Q: The target is an acyl carrier protein from Lachnospiraceae, possibly one domain of it. The binder is a nanobody, a single antibody domain, and both chains are numbered sequentially from their first residue.
Target sequence: MLDEFKKLMKEQYDIDNIELSSNFKTDFDLSSFDFIELICLVEERYGIEMDEDDYKSLNTVEDMITYIQEKIV
Starting binder sequence: QVQLQESGGGLVQAGGSLRLSCAASGRTDDDWLFGWFRQAPGKEREFVAAIRFTRSTTKYVDSVKGRFTISRDNSKNTVYLEMNSLKPEDTAVYYCGARKLPLGGRRRSERDDYWGQGTQVTVSS

Folding the sequences together gives this model.
């Protein structure tokens, strides 16, 4: 999972040095538009659906990956 | 390229409704993400709502869920924001933004974001 997510972040945002503790806004400088785009790409890659109750609390890479793992059933 | 023009702003009393329109000129058959953003005086521009054209999926900021609805016209390159149960806190300049989603893993350059000039929404108490 993490290796796939790292590949997505590198391909779409040219971001390296990704850690589970990395914060999307402060460590990657993603704008809110960037983050909503990332949500859309994650939904497509993993076949899941996210709403504001889900993504409003996804601050770090670990938060995101944990959420995705819980939703892939 | 895409040019965006907002309309529909104005002055409304709390509890009232407004419908904003964002007219897009240019070709939009690709996978586009359209969004409404707002900027109140002394604050940074914040995300309000977005719609992904190819899938008609919508996203909202938590504070507007259940009150605002983003949609598109099936026959026109127009995106709407229906705002109901308006509050004074919704007072801001509202901007329409658009970006083309990447295809096939190609890195997007930073230059594909398109913005309108903004429309003022004022909600009086």
């Amino acid at each position: 999972m993490l290796d796939e997510f790292k590949k997505l972040m590198k391909e779409q945002y040219d971001i390296d040095n990704i850690e589970l503790s990395s914060n999307f806004k402060t460590d990657f400088d993603l704008s809110s538009f960037d983050f909503i785009e990332l949500i859309c790409l994650v939904e497509e890659r993993y076949g899941i659906e996210m709403d504001e109750d889900d993504y409003k609390s996804l601050n770090t890479v670990e938060d995101m990956i944990t959420y995705i793992q819980e939703k892939i059933v | 390229q895409v040019q965006l023009q907002e309309s529909g702003g104005g002055l409304v009393q709390a509890g009232g409704s407004l419908r904003l329109s964002c007219a897009a000129s240019g070709r939009t058959d690709d996978d586009w993400l359209f969004g409404w953003f707002r900027q109140a005086p002394g604050k940074e521009r914040e995300f309000v709502a977005a719609i992904r054209f190819t899938r008609s999926t919508t996203k909202y900021v938590d504070s507007v869920k259940g009150r605002f609805t983003i949609s598109r016209d099936n026959s026109k390159n127009t995106v709407y924001l229906e705002m109901n149960s308006l509050k004074p806190e919704d007072t801001a300049v509202y901007y329409c933004g658009a970006r083309k989603l990447p295809l096939g893993g190609r890195r997007r350059s930073e230059r594909d974001d398109y913005w309108g000039q903004g429309t003022q929404v004022t909600v009086s108490s």
Where does the binder sit?

A: On a greasy patch with an acidic rim. The target's Phe33, Ile36, Cys40 and Leu41 lie along its helices, with Asp34, Glu37, Glu43, Glu44, Glu52 and Asp53 among and around them, and Gln12, Tyr13 and Asp14 at one edge. The binder's Leu33, in the first binding loop (CDR1), covers Phe33, Ile36 and Glu37. Arg52, Arg55 and Lys59, from CDR2, pair with Glu43 and Glu44. Arg99 and Arg108, from the long CDR3, reach Glu37. The poses and the outcomes below are a structure model's predictions; no assay has tested them.

Q: The starting design is the first template. What does G97N/G105P/R106H do to it?

A: All three edits fall in CDR3, where the binder's Gly97 lies near the target's Phe33, and Gly105 and Arg106 only brush Glu11 and Gln12. The mutant is predicted to bind worse, so the template stays. Asn97 now packs against Phe33, but Pro105 merely grazes Glu11 and His106 has no lasting contact. Elsewhere, the binder's Tyr60 loses its backbone hydrogen bond to Tyr55. Bulkier residues in place of two flexible glycines may disturb the loop, though the three edits can't be separated.

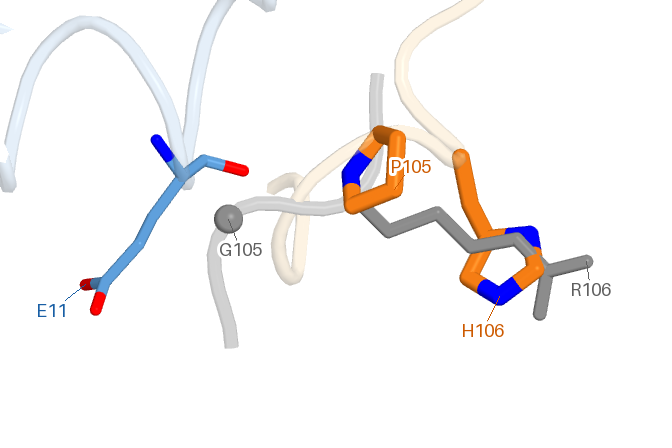
G105P and R106H in close-up, with old side chains gray, new ones orange and the target's Glu11 blue. The close-ups each come from a single predicted structure, whose polar contacts are dashed; the discussion ignores those that don't recur across predictions.

Q: On the same template, what about L33K?

A: The binder's Leu33 lies against the target's Phe33, Ile36 and Glu37, in the middle of the site. Here there is a large predicted loss: the model no longer places the binder with any confidence, so no new contacts can be read. Glu37 might seem to invite a lysine, but a charged side chain probably sits badly against Phe33 and Ile36.

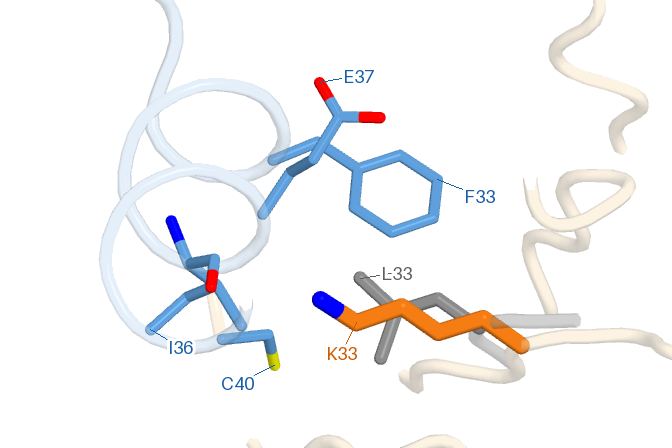
L33K laid onto the earlier design's pose, near the target's Phe33, Ile36, Glu37 and Cys40.

Q: The template is still the starting design. What happens with R99H/P102T/R107S?

A: These are CDR3 edits again. The binder's Arg99 packs on the target's Phe33 and forms salt bridges with Asp34 and Glu37; Pro102 rests on Gln12, and Arg107 on Tyr13 and Asp14. The mutant scores below the template in the predictions and is dropped. His99 keeps Phe33 and a hydrogen bond to Glu37, Thr102 makes a backbone hydrogen bond to Gln12, and Ser107 has only a faint touch on Tyr13. Histidine carries less positive charge than arginine, which may matter beside two acids, but the other edits could share the blame.

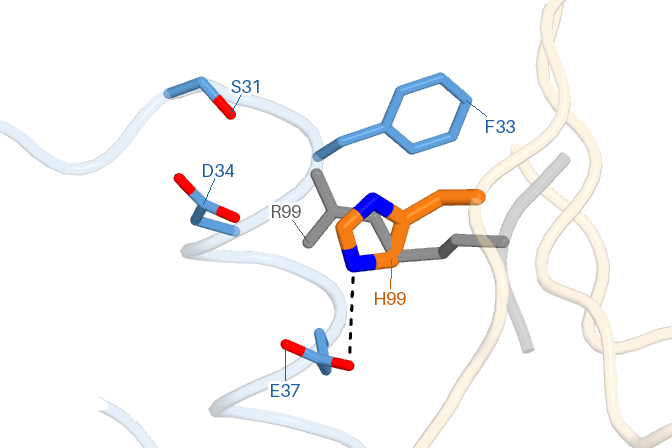
R99H in close-up, with the target's Ser31, Phe33, Asp34 and Glu37.

Q: And R108F alone?

A: The binder's Arg108, in CDR3, forms a salt bridge with the target's Glu37. The predicted effect is neutral, and the edit isn't carried forward. Phe108 gives up the charge pairing and packs instead on Tyr13, Ile15, Leu30 and Asp34. Greasy contact probably makes up for the lost salt bridge.

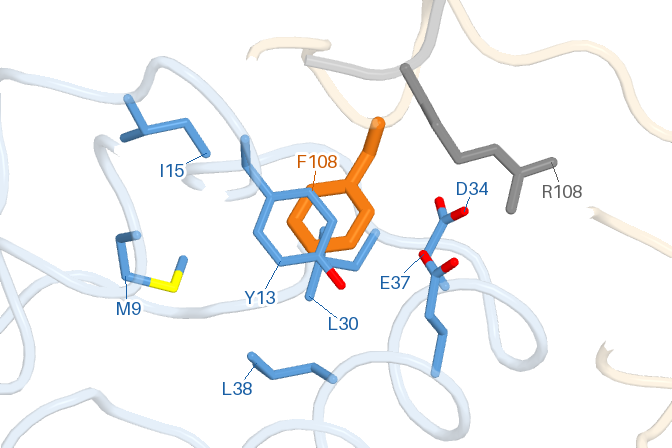
R108F in close-up, with target residues including Tyr13, Ile15, Leu30, Asp34 and Glu37.

Q: Back to position 33, with the template unchanged: L33F?

A: This edit keeps the side chain greasy but makes it larger and aromatic, over the same Phe33, Ile36 and Glu37. It brings a predicted loss. Phe33 of the binder holds all three contacts and adds Cys40, yet the surroundings change: the binder's Tyr60 loses its backbone hydrogen bond to Tyr55, and Asp62 its salt bridge with Lys56. The ring may simply be too big to fit without pushing its neighbors.

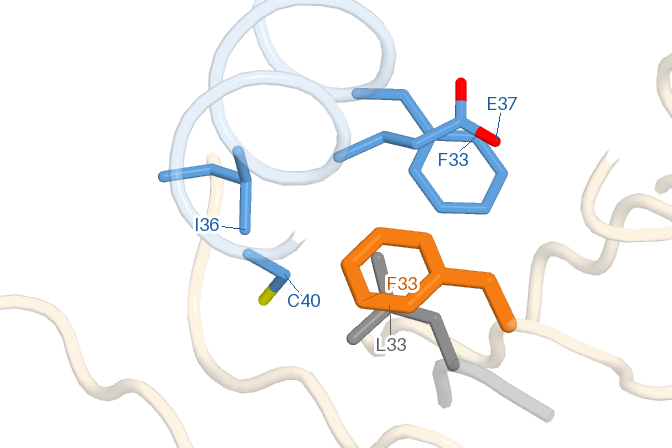
L33F in close-up, with the target's Phe33, Ile36, Glu37 and Cys40.

Q: What does K59R/R99N/P102I do?

A: The binder's Lys59, in CDR2, packs on the target's Ile36 and Tyr55, pairs with Glu43 and hydrogen-bonds to the backbone of Met50. Arg99 and Pro102 have the roles already described. The mutant is predicted to bind worse, leaving the template in place. Arg59 keeps everything except the packing on Ile36, Asn99 keeps only Phe33, and Ile102 makes a backbone hydrogen bond to Gln12. The missing charge at 99 is a likely contributor, but this mutant can't isolate it.

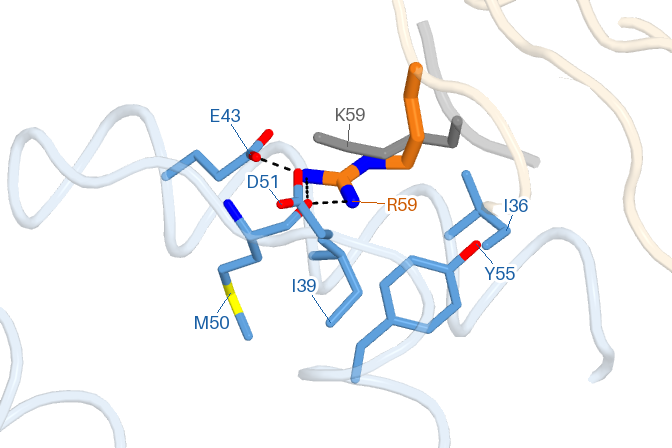
K59R in close-up, with target residues including Ile36, Glu43, Met50 and Tyr55.

Q: And L33T/K59G/R108Q?

A: This mutant changes three contact residues at once: Leu33 on the greasy patch, Lys59 beside Glu43 and Arg108 beside Glu37. The predicted loss is large, and the binder has no reliable position on the target, so the new side chains have no contacts to report. Together the edits remove greasy surface and two positive charges, which probably leaves too little to hold on with. How much each one costs is unknown.

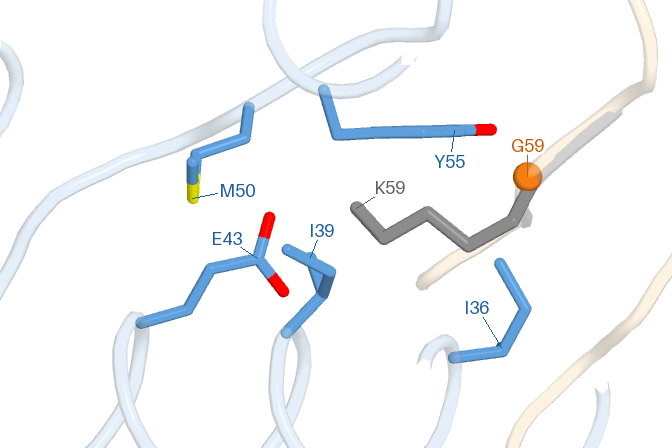
K59G laid onto the earlier design's pose, near the target's Ile36, Ile39, Glu43, Met50 and Tyr55.

Q: The starting design remains the template. How does L33I/R106P/R108I fare?

A: Leu33 and Arg108 are contact residues, while Arg106 only skims Glu11 and Gln12. The mutant scores level with the template in the predictions, so it isn't adopted. Ile33 packs on the target's Phe33, Glu37 and Cys40, Pro106 skims the same two residues as before, and Ile108 finds no stable partner. The binder's Leu101 now packs on Leu41. Isoleucine is close to leucine in size and greasiness, which likely explains why position 33 accepts it here.

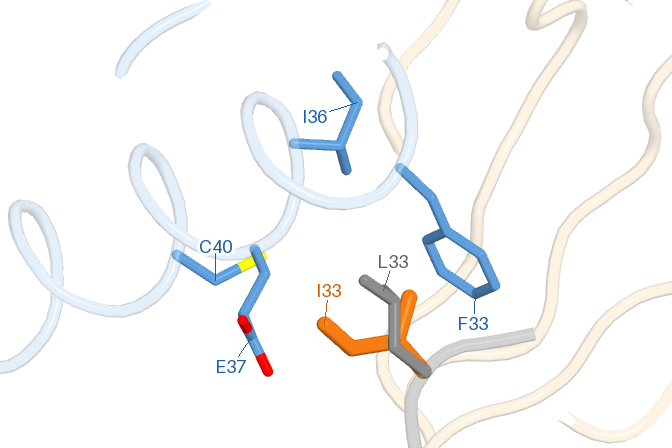
L33I in close-up, with the target's Phe33, Ile36, Glu37 and Cys40.

Q: What does R99N do by itself?

A: It tests the arginine that packs on Phe33 and Glu37 and pairs with Asp34 and Glu37. The predicted effect is negative, and this time no other edit can be responsible. Asn99 still packs on Phe33 and hydrogen-bonds to Asp34, but it loses Glu37, and the whole binder shifts. Lys59 no longer packs on Tyr55. A short, neutral side chain probably can't replace a long, positive one between two acids.

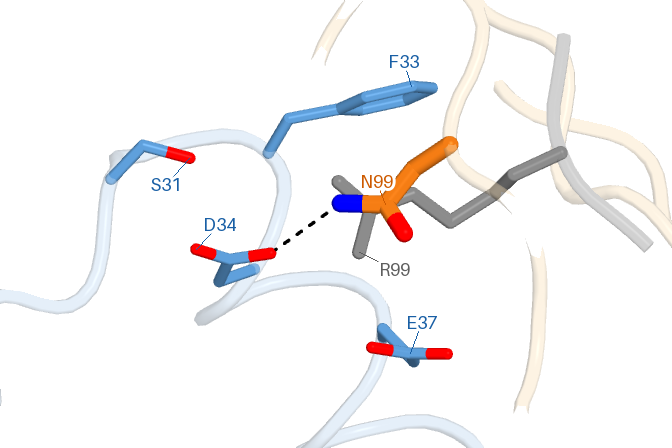
R99N in close-up, with the target's Ser31, Phe33, Asp34 and Glu37.

Q: And R99H/P102N/R107Y, still on the starting design?

A: Arg99 is replaced by histidine again, this time with Asn102 near Gln12 and Tyr107 near Tyr13 and Asp14. The mutant is predicted to bind worse. His99 packs on Phe33 and Glu37 and hydrogen-bonds to Glu37, Asn102 makes a backbone hydrogen bond to Gln12, and Tyr107 keeps Asp14 but not Tyr13. The weaker charge at 99 is again a plausible cause, though not an isolated one.

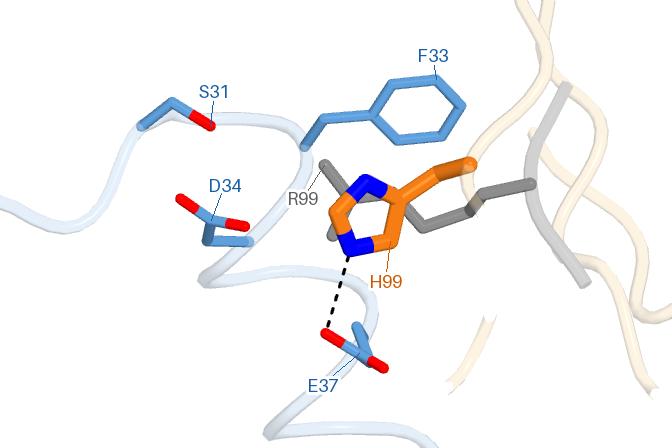
R99H in close-up, from the mutant that also carries P102N and R107Y, with the target's Ser31, Phe33, Asp34 and Glu37.

Q: What about L33W?

A: This puts the largest natural side chain where Leu33 covers Phe33, Ile36 and Glu37. The result is a large predicted loss, with no dependable pose and so no contacts to compare. Tryptophan is greasy enough for the patch, so its bulk is the likelier problem.

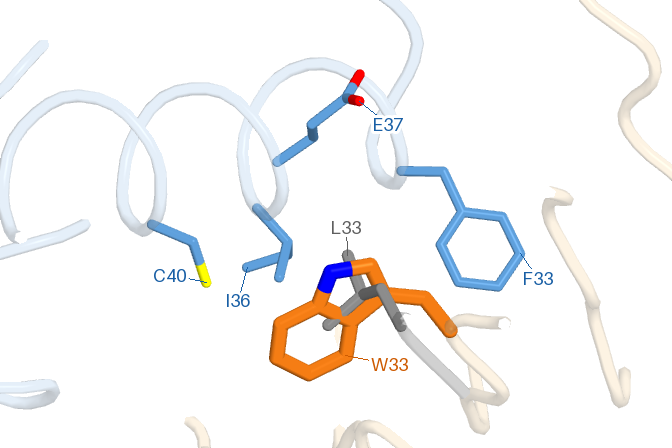
L33W in close-up, with the target's Phe33, Ile36, Glu37 and Cys40.

Q: And R106K?

A: The binder's Arg106 lies at the edge of CDR3, with only slight contact to Glu11 and Gln12. Predicted binding is essentially unchanged, and the template stays as it is. Lys106 has no lasting contact, and the neighboring Arg107 stops packing on Asp14. The charge is the same and little was touching before, so a flat result is reasonable.

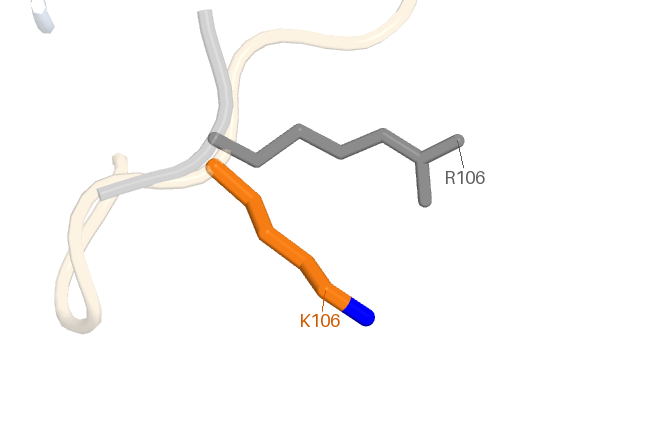
R106K in close-up, with no target residue near enough to be drawn.

Q: What does L101M/P102Y/L103F do to the starting design?

A: The binder's Leu101 packs on Glu37 and Pro102 on Gln12, while Leu103 has no stable contact. The mutant shows a predicted gain and becomes the new template, with all three edits kept. Met101 packs on Cys40 and Leu41, Phe103 on Leu41 and Glu44, and Tyr102 makes a backbone hydrogen bond to Gln12. The likely benefit is more greasy surface over Leu41, though the gain belongs to the trio.

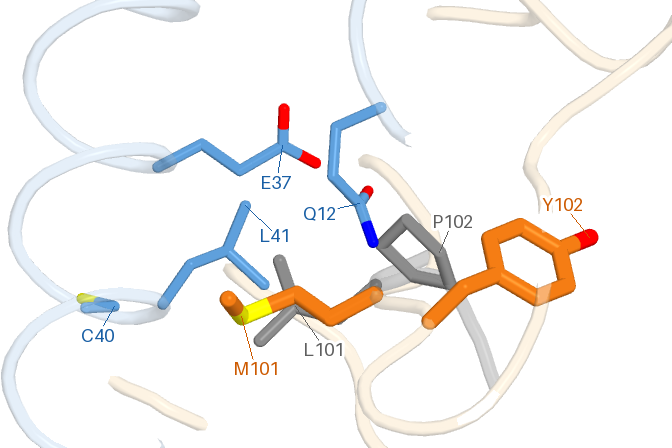
L101M and P102Y in close-up, with the target's Gln12, Glu37, Cys40 and Leu41.

Q: On this new template, what about L33K/M101W/F103H?

A: Leu33 still covers Phe33, Ile36 and Glu37, Met101 covers Cys40 and Leu41, and Phe103 covers Leu41 and Glu44. The predicted loss is large, and the model can't settle on a pose. L33K alone does the same to the starting design, so the buried lysine may be enough to explain it; what the other two add is unknown.

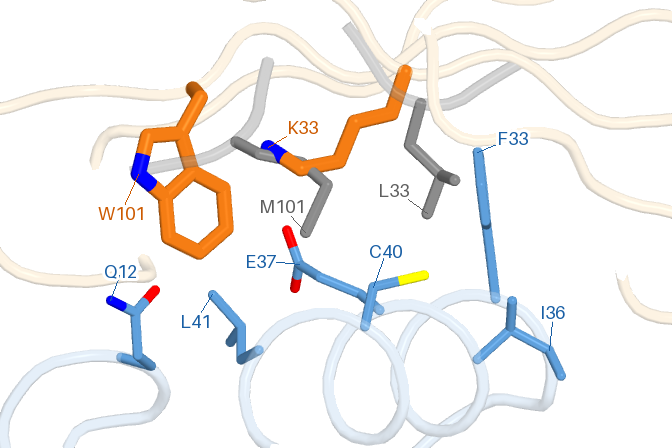
L33K and M101W laid onto the earlier design's pose, near target residues including Phe33, Ile36, Cys40 and Leu41.

Q: The template still carries L101M/P102Y/L103F. What does R52I do?

A: The binder's Arg52, in CDR2, packs on Cys40 and forms a salt bridge with Glu44. Without it, the mutant scores above the template in the predictions, and R52I is kept. Ile52 holds Cys40 but gives up Glu44, and Arg55 loses its own salt bridge there. In CDR3, Arg106 gains a backbone hydrogen bond to Gln12, and Arg108 gains hydrogen bonds to the backbones of Glu11 and Gln12. A greasy side chain may suit Cys40 better than a charged one.

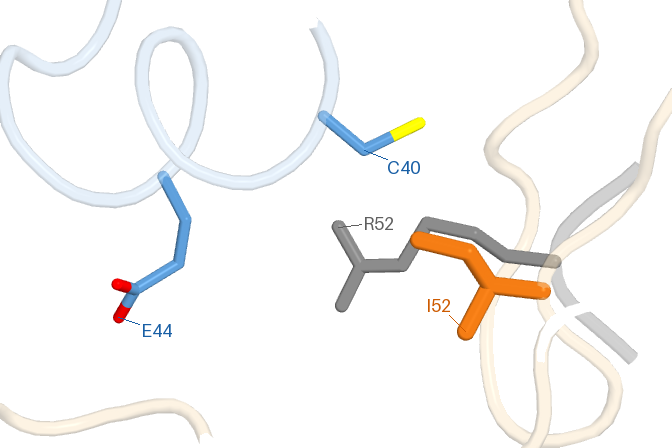
R52I in close-up, with the target's Cys40 and Glu44.

Q: With R52I in the template, what about T28I/T54S/S56G?

A: Thr28 is in CDR1, Thr54 and Ser56 in CDR2, and none of them has a stable contact with the target. The predicted effect is positive, and all three edits join the template. Yet Ile28, Ser54 and Gly56 don't touch the target either, so the contacts leave the gain unexplained.

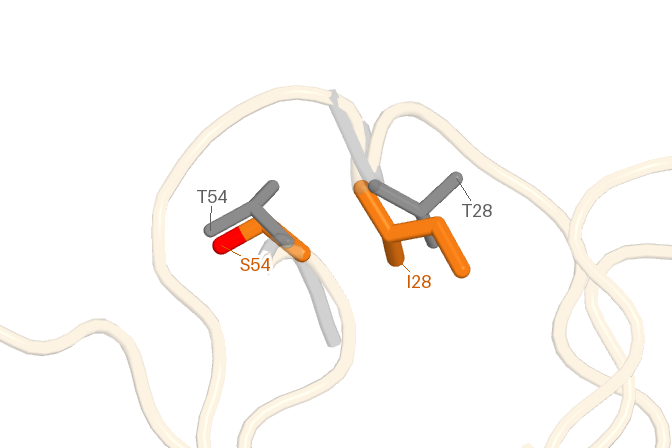
T28I and T54S in close-up, with no target residue near enough to be drawn.

Q: And L33Y/A50I/G104L on that template?

A: Leu33 now packs on Phe33 and Glu37, Ala50 brushes Ile36, and Gly104 brushes Glu44. The mutant is predicted to bind far worse and is rejected. Tyr33 keeps both of its partners and Ile50 packs on Phe33 and Ile36, but Leu104 touches nothing for long. The binder shifts, Met101 leaves Leu41, and Lys65 loses its salt bridge with Asp51. Added bulk at the center may force the shift, though the edits can't be told apart.

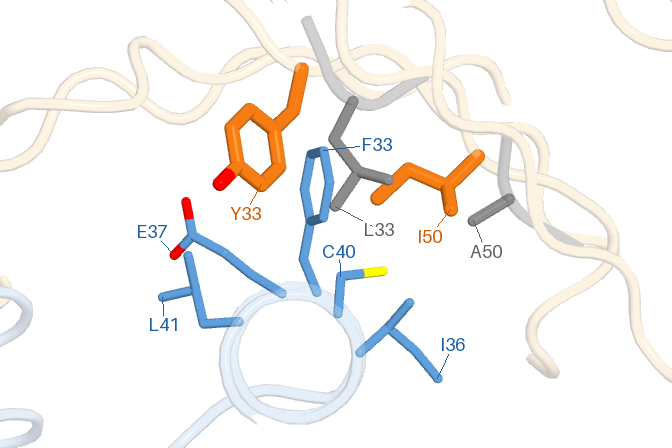
L33Y and A50I in close-up, with the target's Phe33, Ile36, Glu37, Cys40 and Leu41.

Q: Which design ends up best?

A: The last template, which carries T28I, R52I, T54S, S56G, L101M, P102Y and L103F. It is predicted to bind far better than the starting design, with a confidently placed interface.
Final binder sequence: QVQLQESGGGLVQAGGSLRLSCAASGRIDDDWLFGWFRQAPGKEREFVAAIIFSRGTTKYVDSVKGRFTISRDNSKNTVYLEMNSLKPEDTAVYYCGARKMYFGGRRRSERDDYWGQGTQVTVSS

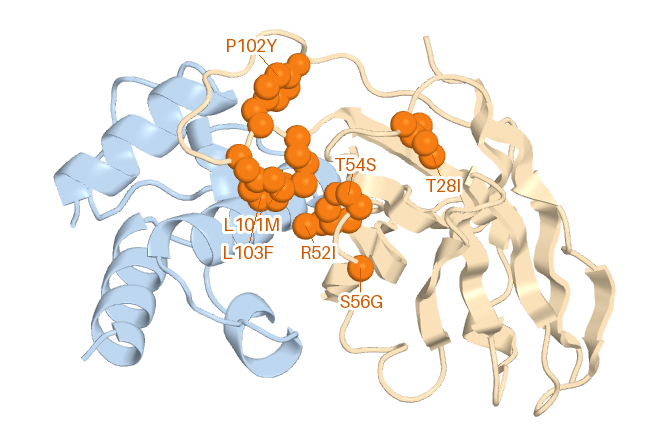
The whole final complex, target pale blue and binder pale orange, with the side chains that differ from the start as orange spheres.

Q: What does this target want from a binder?

A: The predictions favor a greasy center with positive charge at chosen points. Position 33 is the most sensitive: it wants a mid-sized, greasy side chain. Leucine serves best, and isoleucine passes in a combination. Lysine and tryptophan alone are very costly, phenylalanine alone is a plain loss, and threonine and tyrosine appear only in combinations that fare far worse.

Position 99 wants arginine, near Asp34 and Glu37. Asparagine alone loses, and histidine appears only in losing combinations. Lys59 makes both greasy and charged contacts and looks worth keeping, though it is never tested alone.

Greasy residues at 101 and 103, over Cys40 and Leu41, are favored as part of a trio with Tyr102. Isoleucine at 52 beats arginine, so an acid nearby doesn't always call for a positive charge. Positions 106 and 108 are more forgiving: R106K and R108F each change nothing. The gain from 28, 54 and 56 has no visible cause at the interface, so it offers no rule about contacts.

What to avoid is charge or excess bulk at the center, and the loss of Arg99. One warning sign is the backbone hydrogen bond from the binder's Tyr60 to the target's Tyr55: every mutant that is modelled with a pose and loses that bond is also predicted to bind worse.